# Antibody Fv variants against a bacterial rubrerythrin domain

A lone tyrosine stood among mostly charged and polar side chains on the helical face of the target, a bacterial rubrerythrin diiron-binding domain-containing protein. All complexes described here were modeled, and every binding outcome is a prediction drawn from them.

Target sequence: MKKDQLIEILYKALDSEEEANSHFYTYTIKSLKYYKWLSEDKKEKVKNIITRLRDDSQRHKNMIENLIQQVQESERNVF

Starting Fv: VH: EVTLKESGPALVKPTQTLTLTCTFSGFSGYFRYIEVGWIRQPPGKALEWLANIRYRNRKYYNPSLKNRLTISKDTSKNQVVLTMTNMDPVDTATYYCARARSSRLLVWGQGTMVTVSS VL: DIQMTQSPSSLSASVGDRVTITCLASDDIANNLAWYQQKPGKAPKLLIYAGSNLESGVPSRFSGSGSGTDYTLTISSLQPEDFATYYCQQLYGSSTTFGGGTKVEIK

Modelled complex:
Amino acid sequence: MKKDQLIEILYKALDSEEEANSHFYTYTIKSLKYYKWLSEDKKEKVKNIITRLRDDSQRHKNMIENLIQQVQESERNVF
Amino acid sequence: EVTLKESGPALVKPTQTLTLTCTFSGFSGYFRYIEVGWIRQPPGKALEWLANIRYRNRKYYNPSLKNRLTISKDTSKNQVVLTMTNMDPVDTATYYCARARSSRLLVWGQGTMVTVSS
Amino acid sequence: DIQMTQSPSSLSASVGDRVTITCLASDDIANNLAWYQQKPGKAPKLLIYAGSNLESGVPSRFSGSGSGTDYTLTISSLQPEDFATYYCQQLYGSSTTFGGGTKVEIK
């Protein structure tokens, strides 16, 4: 894989994590109050699952940023 | 070592358009992936974010400055340009550019003071 | 738009003191928070990113903590070079906002 191709893939992965972290997970958690047909117990279970996914997404974002930096600083042109 | 330098006029008249250029030195990566933020600071006041240009030329602007801002990237010159229309005395500030990564501001220029007055 | 309320706006402290600065976000920012130090006449310098990660070259006496809407910068033992203004920045979503700043002055 060429360096350019790897950097492009890593930036696409970063965009996906940022979109999920800043929009999808937070929006879903805030929207639970409008789901009146769900019990409060089920709303809490959903909230816990989505919060874990959000925290994982933040960790993945940091990992991808570190990988982008390492690839950019590398003298290799093929990976 | 990467450094950034802001350039533009020190004095602008009210209603004129301000154009600021951020020039990179010592950069060895792919400039198309460079992310840049513009920030200003009125004398003695807090920092205010203006705009970011991100990967793949995605552009983000401070909503309170609505249609006054344009950010662009000139990859042939390793420059990022900010344009701000309809300048007013309240826009008097030090203007910074900074290299961003996921919107955090890693390396800042020294800043350039812009005074808006008749 | 997410507003950042930073407190205190100023404080006086002595060398060796523990200093604590807080930022409150108007909405959950999921640790998308950075801290900056600015000395008079100079550009800001990044200290902390993602809520708690120390930027390279920043002394270990600086630490960041918090989650959700509540975030804290701590200087465990204030040094003479730490007298400055500190800013938080939320990095959530498509826009970003700075706190109002905290001026740390010598007592």

Binder residues are marked HC (heavy chain) or LC (light chain), and unmarked residues are the target's. Numbering is sequential along each chain. Each round altered the template, meaning the best design so far.

## 1. HC Y30H

HC Y30H left predicted affinity about the same. The tyrosine in CDR-H1 had rested against Lys3, Asp4 and Ile7. Histidine kept only the packing and hydrogen bond with Asp4, suggesting that the wider contact mattered little.

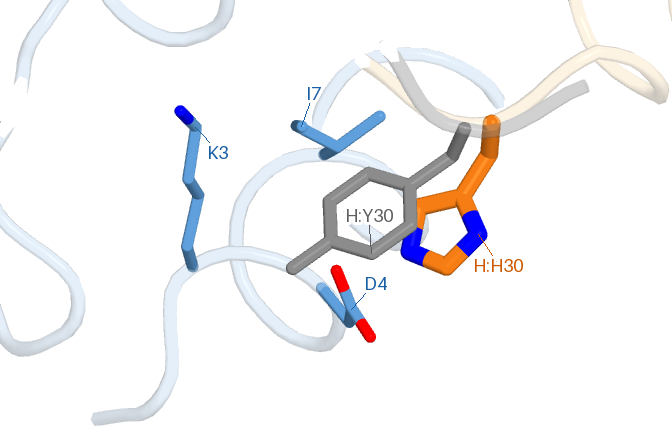
HC Y30H beside Lys3, Asp4 and Ile7, with the old side chain gray, the new one orange and target residues blue. Dashes in these pictures mark polar contacts in a single prediction; the text goes by what most predictions agree on, which may be fewer bonds.

## 2. HC E35D

With HC E35D, the design ranked level with the template. The CDR-H1 glutamate had only grazed Tyr11, and the shorter aspartate made no lasting contact. HC Tyr55 also stopped packing against Asp15, at no evident cost.

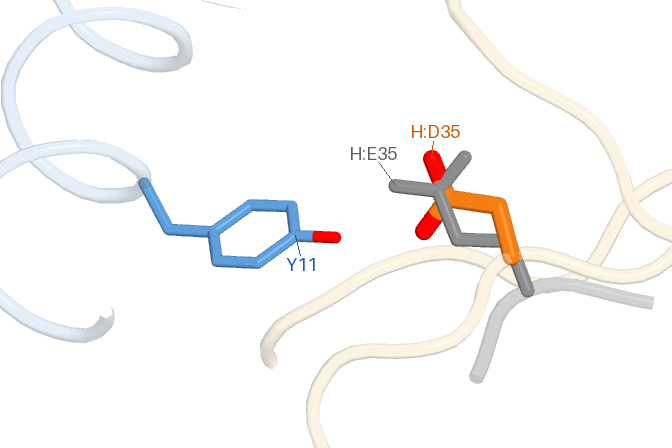
HC E35D near target Tyr11.

## 3. HC R54W + Y55D + R58Y

HC R54W + Y55D + R58Y was predicted to impair binding. In CDR-H2, the arginines had formed salt bridges with Glu18 and Asp15, while the tyrosine lay against Tyr11 and Asp15. The variant could not be placed reliably, but removing two positive charges and adding a negative one probably suited this acidic patch poorly.

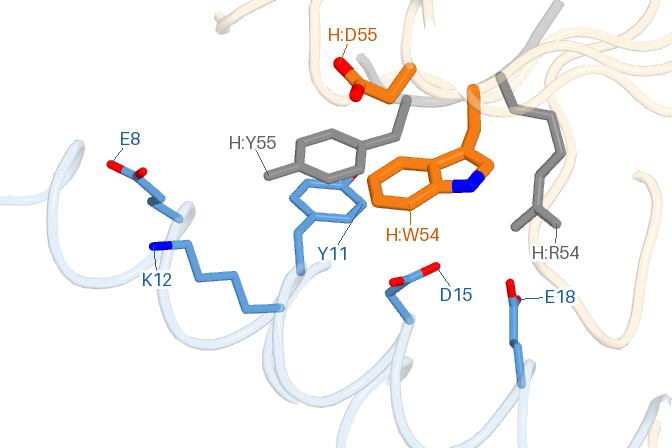
HC Y55D + R54W with target Glu8, Tyr11, Lys12, Asp15 and Glu18.

## 4. HC R56K + LC D27G + LC G93R

HC R56K + LC D27G + LC G93R scarcely moved the ranking. HC Arg56 had paired with Glu8 and LC Asp27 with Lys30, while LC Gly93 had brushed Ser22. Lysine can preserve a salt bridge and glycine cannot, but the pose was too uncertain to show the new contacts.

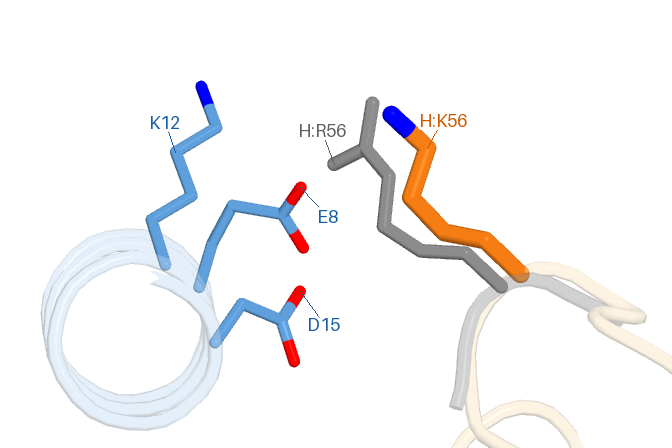
HC R56K laid onto the template's pose, with target Glu8, Lys12 and Asp15.

## 5. LC D27K + G93I

After LC D27K + G93I, predicted affinity was essentially unchanged. Reversing the CDR-L1 charge removed the salt bridge to Lys30, while the isoleucine in CDR-L3 settled against Ser22. That packing, along with new hydrogen bonds between CDR-H3 and Glu65, may have offset the loss.

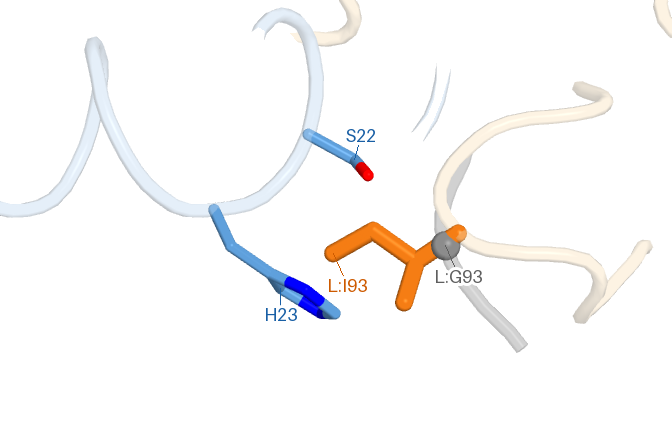
LC G93I beside target Ser22 and His23.

## 6. HC Y55N

The HC Y55N variant was about as likely to bind as the template, by the model. Asparagine still packed against Tyr11 but no longer against Asp15, so an aromatic ring seemed unnecessary here.

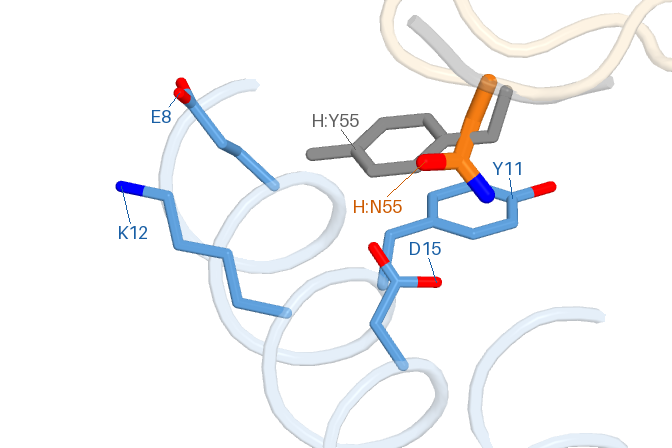
HC Y55N among target Glu8, Tyr11, Lys12 and Asp15.

## 7. HC R58L + LC D27T + LC D28E

HC R58L + LC D27T + LC D28E ranked lower. The original residues had formed salt bridges with target Asp15, Lys30 and Arg54, respectively, and only the glutamate retained a charge. No dependable pose emerged. Losing HC Arg58, as in round 3, was a plausible cause, though neither round isolated it.

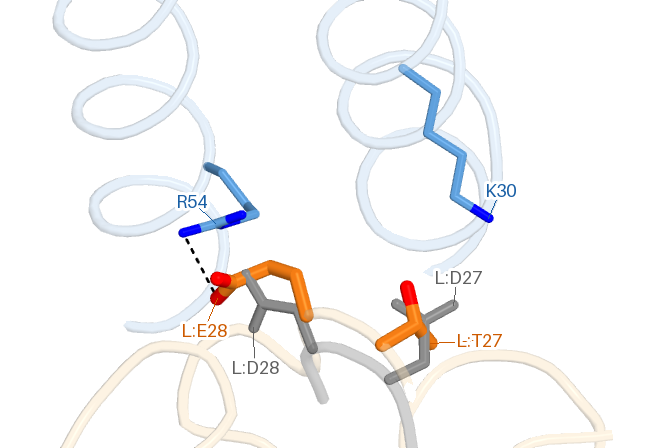
LC D28E + D27T with target Lys30 and Arg54.

## 8. HC R104E + LC D28Y

HC R104E + LC D28Y made little difference to predicted binding. In CDR-H3, a salt bridge to Glu65 gave way to two neighboring negative charges. The LC tyrosine traded the bridge to target Arg54 for packing against Thr51 and a hydrogen bond to Asp55.

The pose shifted, parting LC Asp27 from Lys30 and giving HC Ser102 new hydrogen bonds to Asn62 and Glu65. The new contacts perhaps compensated for the lost charge pairs.

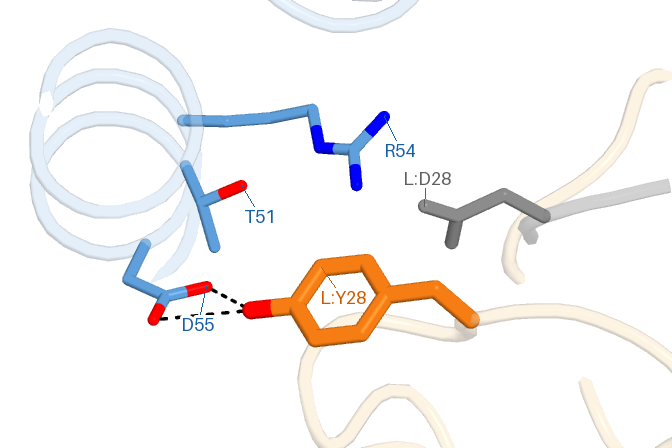
LC D28Y near target Thr51, Arg54 and Asp55.

## 9. LC Y92I

Predicted affinity held steady with LC Y92I. Isoleucine preserved the CDR-L3 packing against Ser22 but gave up hydrogen bonds to Thr26 and the Asn21 backbone, which apparently contributed little. The starting design remained the template.

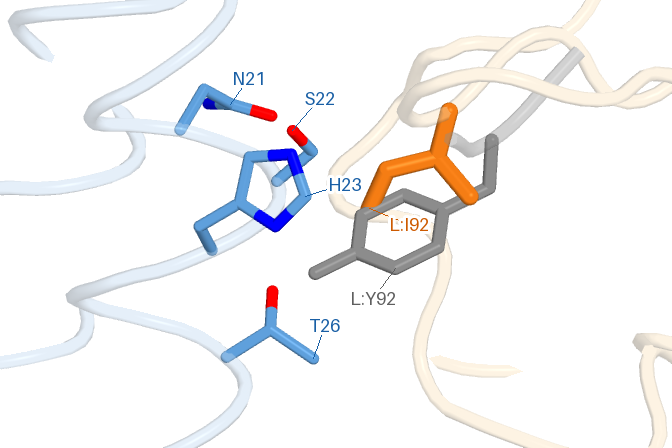
LC Y92I with target Asn21, Ser22, His23 and Thr26.

## 10. HC R101L + LC N31R + LC G93I

HC R101L + LC N31R + LC G93I was predicted to boost binding greatly and became the template. HC Arg101 had lain against Glu65 and hydrogen-bonded to Gln69, whereas leucine packed against Gln69. LC Arg31 made a backbone hydrogen bond to Gln58, where asparagine had made no stable contact. LC Ile93 found no consistent partner.

Elsewhere, HC Arg99 gained a salt bridge to Glu73, HC Tyr33 packed against Asp4, and the HC Tyr30 backbone bonded to Gln72. Several loops may have seated better together, but no single substitution could be credited.

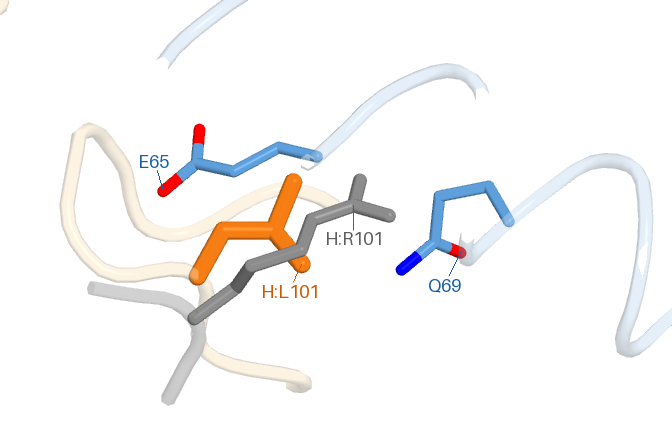
HC R101L beside target Glu65 and Gln69.

## 11. LC D27S

Predicted affinity was lower with LC D27S. Serine lost the Lys30 salt bridge, and other LC contacts with Asn21, Gln58 and Asn62 disappeared too. Because the starting design had tolerated replacing this aspartate in rounds 4 and 5, its value probably depended on the surrounding substitutions.

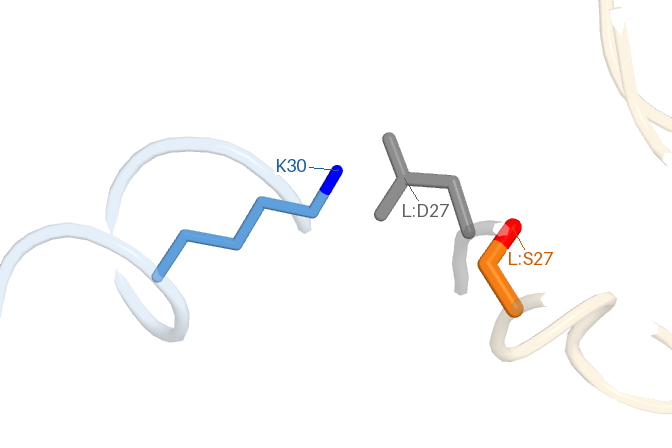
LC D27S near target Lys30.

## 12. HC Y33L + HC R99H + LC Y49Q

HC Y33L + HC R99H + LC Y49Q ranked alongside the template. Leucine kept the CDR-H1 packing against Asp4, Ile7 and Glu8 but lost the tyrosine's hydrogen bonds and its contact with Tyr11. Histidine gave up Gln69 and Glu73, merely skimming Gln72. In the LC framework, glutamine exchanged packing against Asn62 for a hydrogen bond to Asn66.

HC Glu35 and HC Leu101 now packed against Tyr11, possibly cushioning the losses.

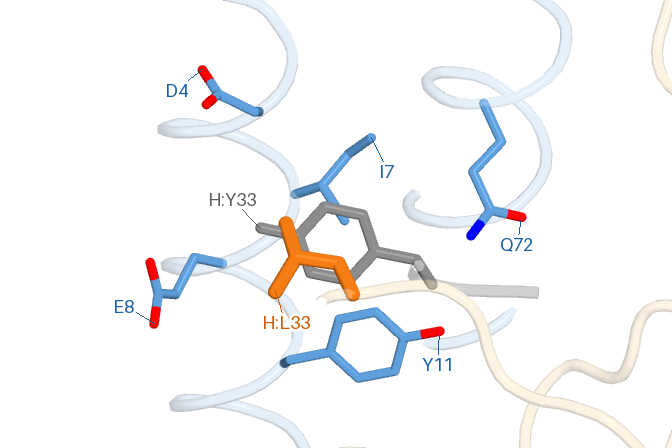
HC Y33L with target Asp4, Ile7, Glu8, Tyr11 and Gln72.

## 13. HC Y33D + LC D28Q

HC Y33D + LC D28Q was predicted to diminish binding sharply. Aspartate still touched Ile7 and Tyr11 but lost Asp4 and Glu8, and neighboring HC Arg32 lost its bridge to Asp4. The LC glutamine reduced the salt bridge with target Arg54 to a glancing contact.

Leucine and tyrosine had been tolerated at these respective positions, so repulsion between the new aspartate and the acidic helix was a likely, though unisolated, cause.

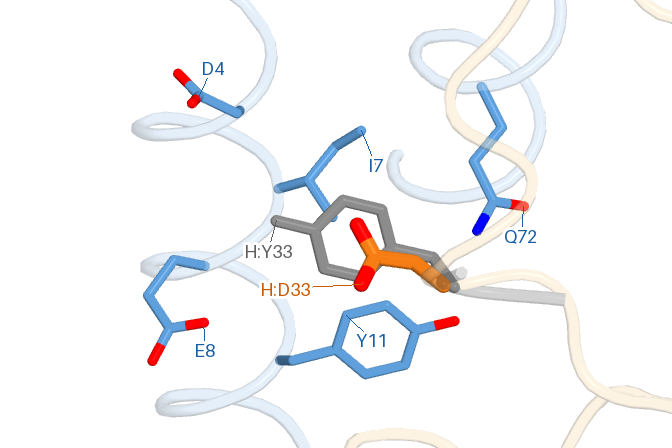
HC Y33D with target Asp4, Ile7, Glu8, Tyr11 and Gln72.

## 14. HC R99Y

HC R99Y made the design less likely to bind, by the model. The CDR-H3 arginine had hydrogen-bonded to Gln69 and paired with Glu73, while tyrosine hardly reached Gln72. Histidine had shed the same contacts in round 12 without a net penalty, so the accompanying loss of LC hydrogen bonds to Gln58 and Asn21 may have mattered more.

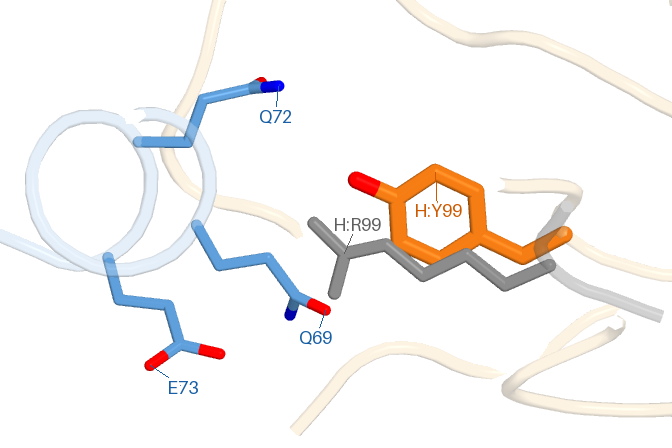
HC R99Y near target Gln69, Gln72 and Glu73.

## 15. HC Y30L + R32K

HC Y30L + R32K was predicted to improve binding, and both substitutions were carried forward. Leucine retained the packing against Lys3 and Asp4 and the backbone hydrogen bond to Gln72, while lysine maintained the Asp4 salt bridge. HC Tyr33 gained a hydrogen bond to Asp4, but HC Arg99 lost its Glu73 bridge and HC Ser102 a bond to Glu65. These exchanges did not clearly explain the gain.

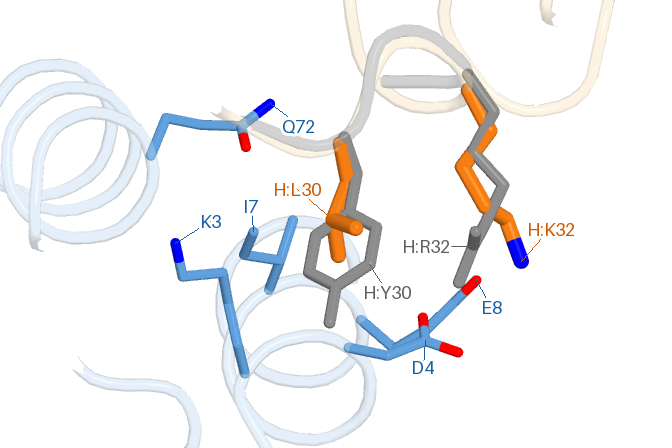
HC Y30L + R32K with target Lys3, Asp4, Ile7, Glu8 and Gln72.

## 16. HC S103Q + LC Y49S + LC A50N

With HC S103Q + LC Y49S + LC A50N, predicted affinity was far lower. HC Ser103 had held Glu65 through backbone and side-chain hydrogen bonds, and the longer glutamine kept neither. LC Ser49 lost the tyrosine's packing against Asn62, while LC Asn50 engaged Asn62 in place of alanine's contact with Gln58.

HC Leu101 also came away from Gln69. The close fit along this helix was probably disturbed, although the three effects could not be separated.

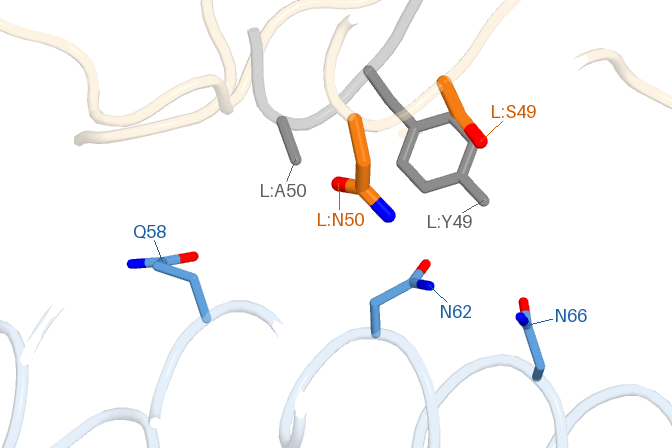
LC A50N + Y49S beside target Gln58, Asn62 and Asn66.

## 17. LC Y92D

LC Y92D ranked higher and was kept. Tyrosine had packed and hydrogen-bonded at Ser22 and Thr26, whereas aspartate only brushed Ser22. New packing appeared elsewhere, with HC Tyr55 against Asp15 and HC Ser102 against Glu18 and Glu65. A short, polar residue may have let the HC settle closer. Isoleucine had brought no gain in the starting design, so removing the ring was not a full explanation.

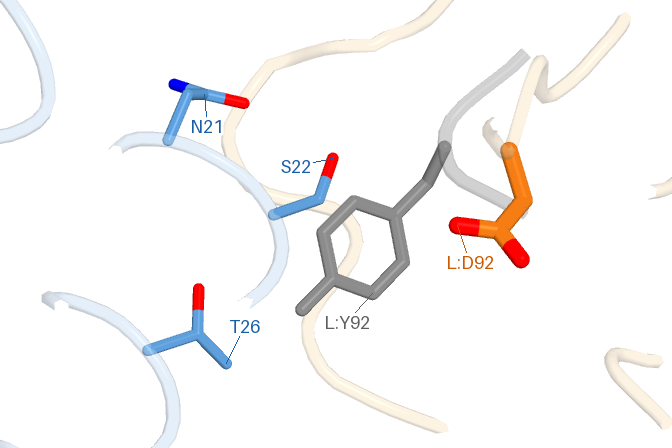
LC Y92D with target Asn21, Ser22 and Thr26.

## The resulting design

The round 17 design was the best overall, ranking far higher than the start with a confidently predicted interface. It carried HC Y30L + R32K + R101L and LC N31R + Y92D + G93I.

Final Fv: VH: EVTLKESGPALVKPTQTLTLTCTFSGFSGLFKYIEVGWIRQPPGKALEWLANIRYRNRKYYNPSLKNRLTISKDTSKNQVVLTMTNMDPVDTATYYCARALSSRLLVWGQGTMVTVSS VL: DIQMTQSPSSLSASVGDRVTITCLASDDIARNLAWYQQKPGKAPKLLIYAGSNLESGVPSRFSGSGSGTDYTLTISSLQPEDFATYYCQQLDISSTTFGGGTKVEIK

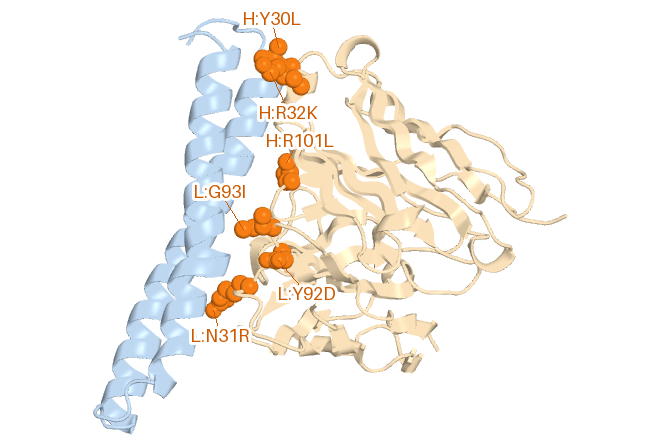
The whole final complex, with the target pale blue, the binder pale orange and side chains that differ from the start as orange spheres.

## What the target wants from a binder

The predictions favored positive side chains facing the acids around target Tyr11: HC Lys32 at Asp4, HC Arg56 at Glu8, HC Arg58 at Asp15 and HC Arg54 at Glu18. Among them, HC positions 30, 33 and 55 suited uncharged residues that could pack, with no strict need for a ring.

Along the helix bearing Glu65, the favored design placed HC Leu101 against Gln69, small hydrogen-bonding serines at HC 102 and 103, LC Tyr49 against Asn62 and LC Ala50 against Gln58. It also paired LC Arg31 with Asp55, and LC Asp27 and LC Asp28 with target Lys30 and Arg54. Aspartate was preferred to tyrosine at LC 92.

The predictions argued against tyrosine at HC 99 and serine at LC 27. Judging from combined substitutions only, they also disfavored an acid at HC 33, stripping positive charge from CDR-H2, and enlarging HC Ser103 and LC Ala50 while shrinking LC Tyr49.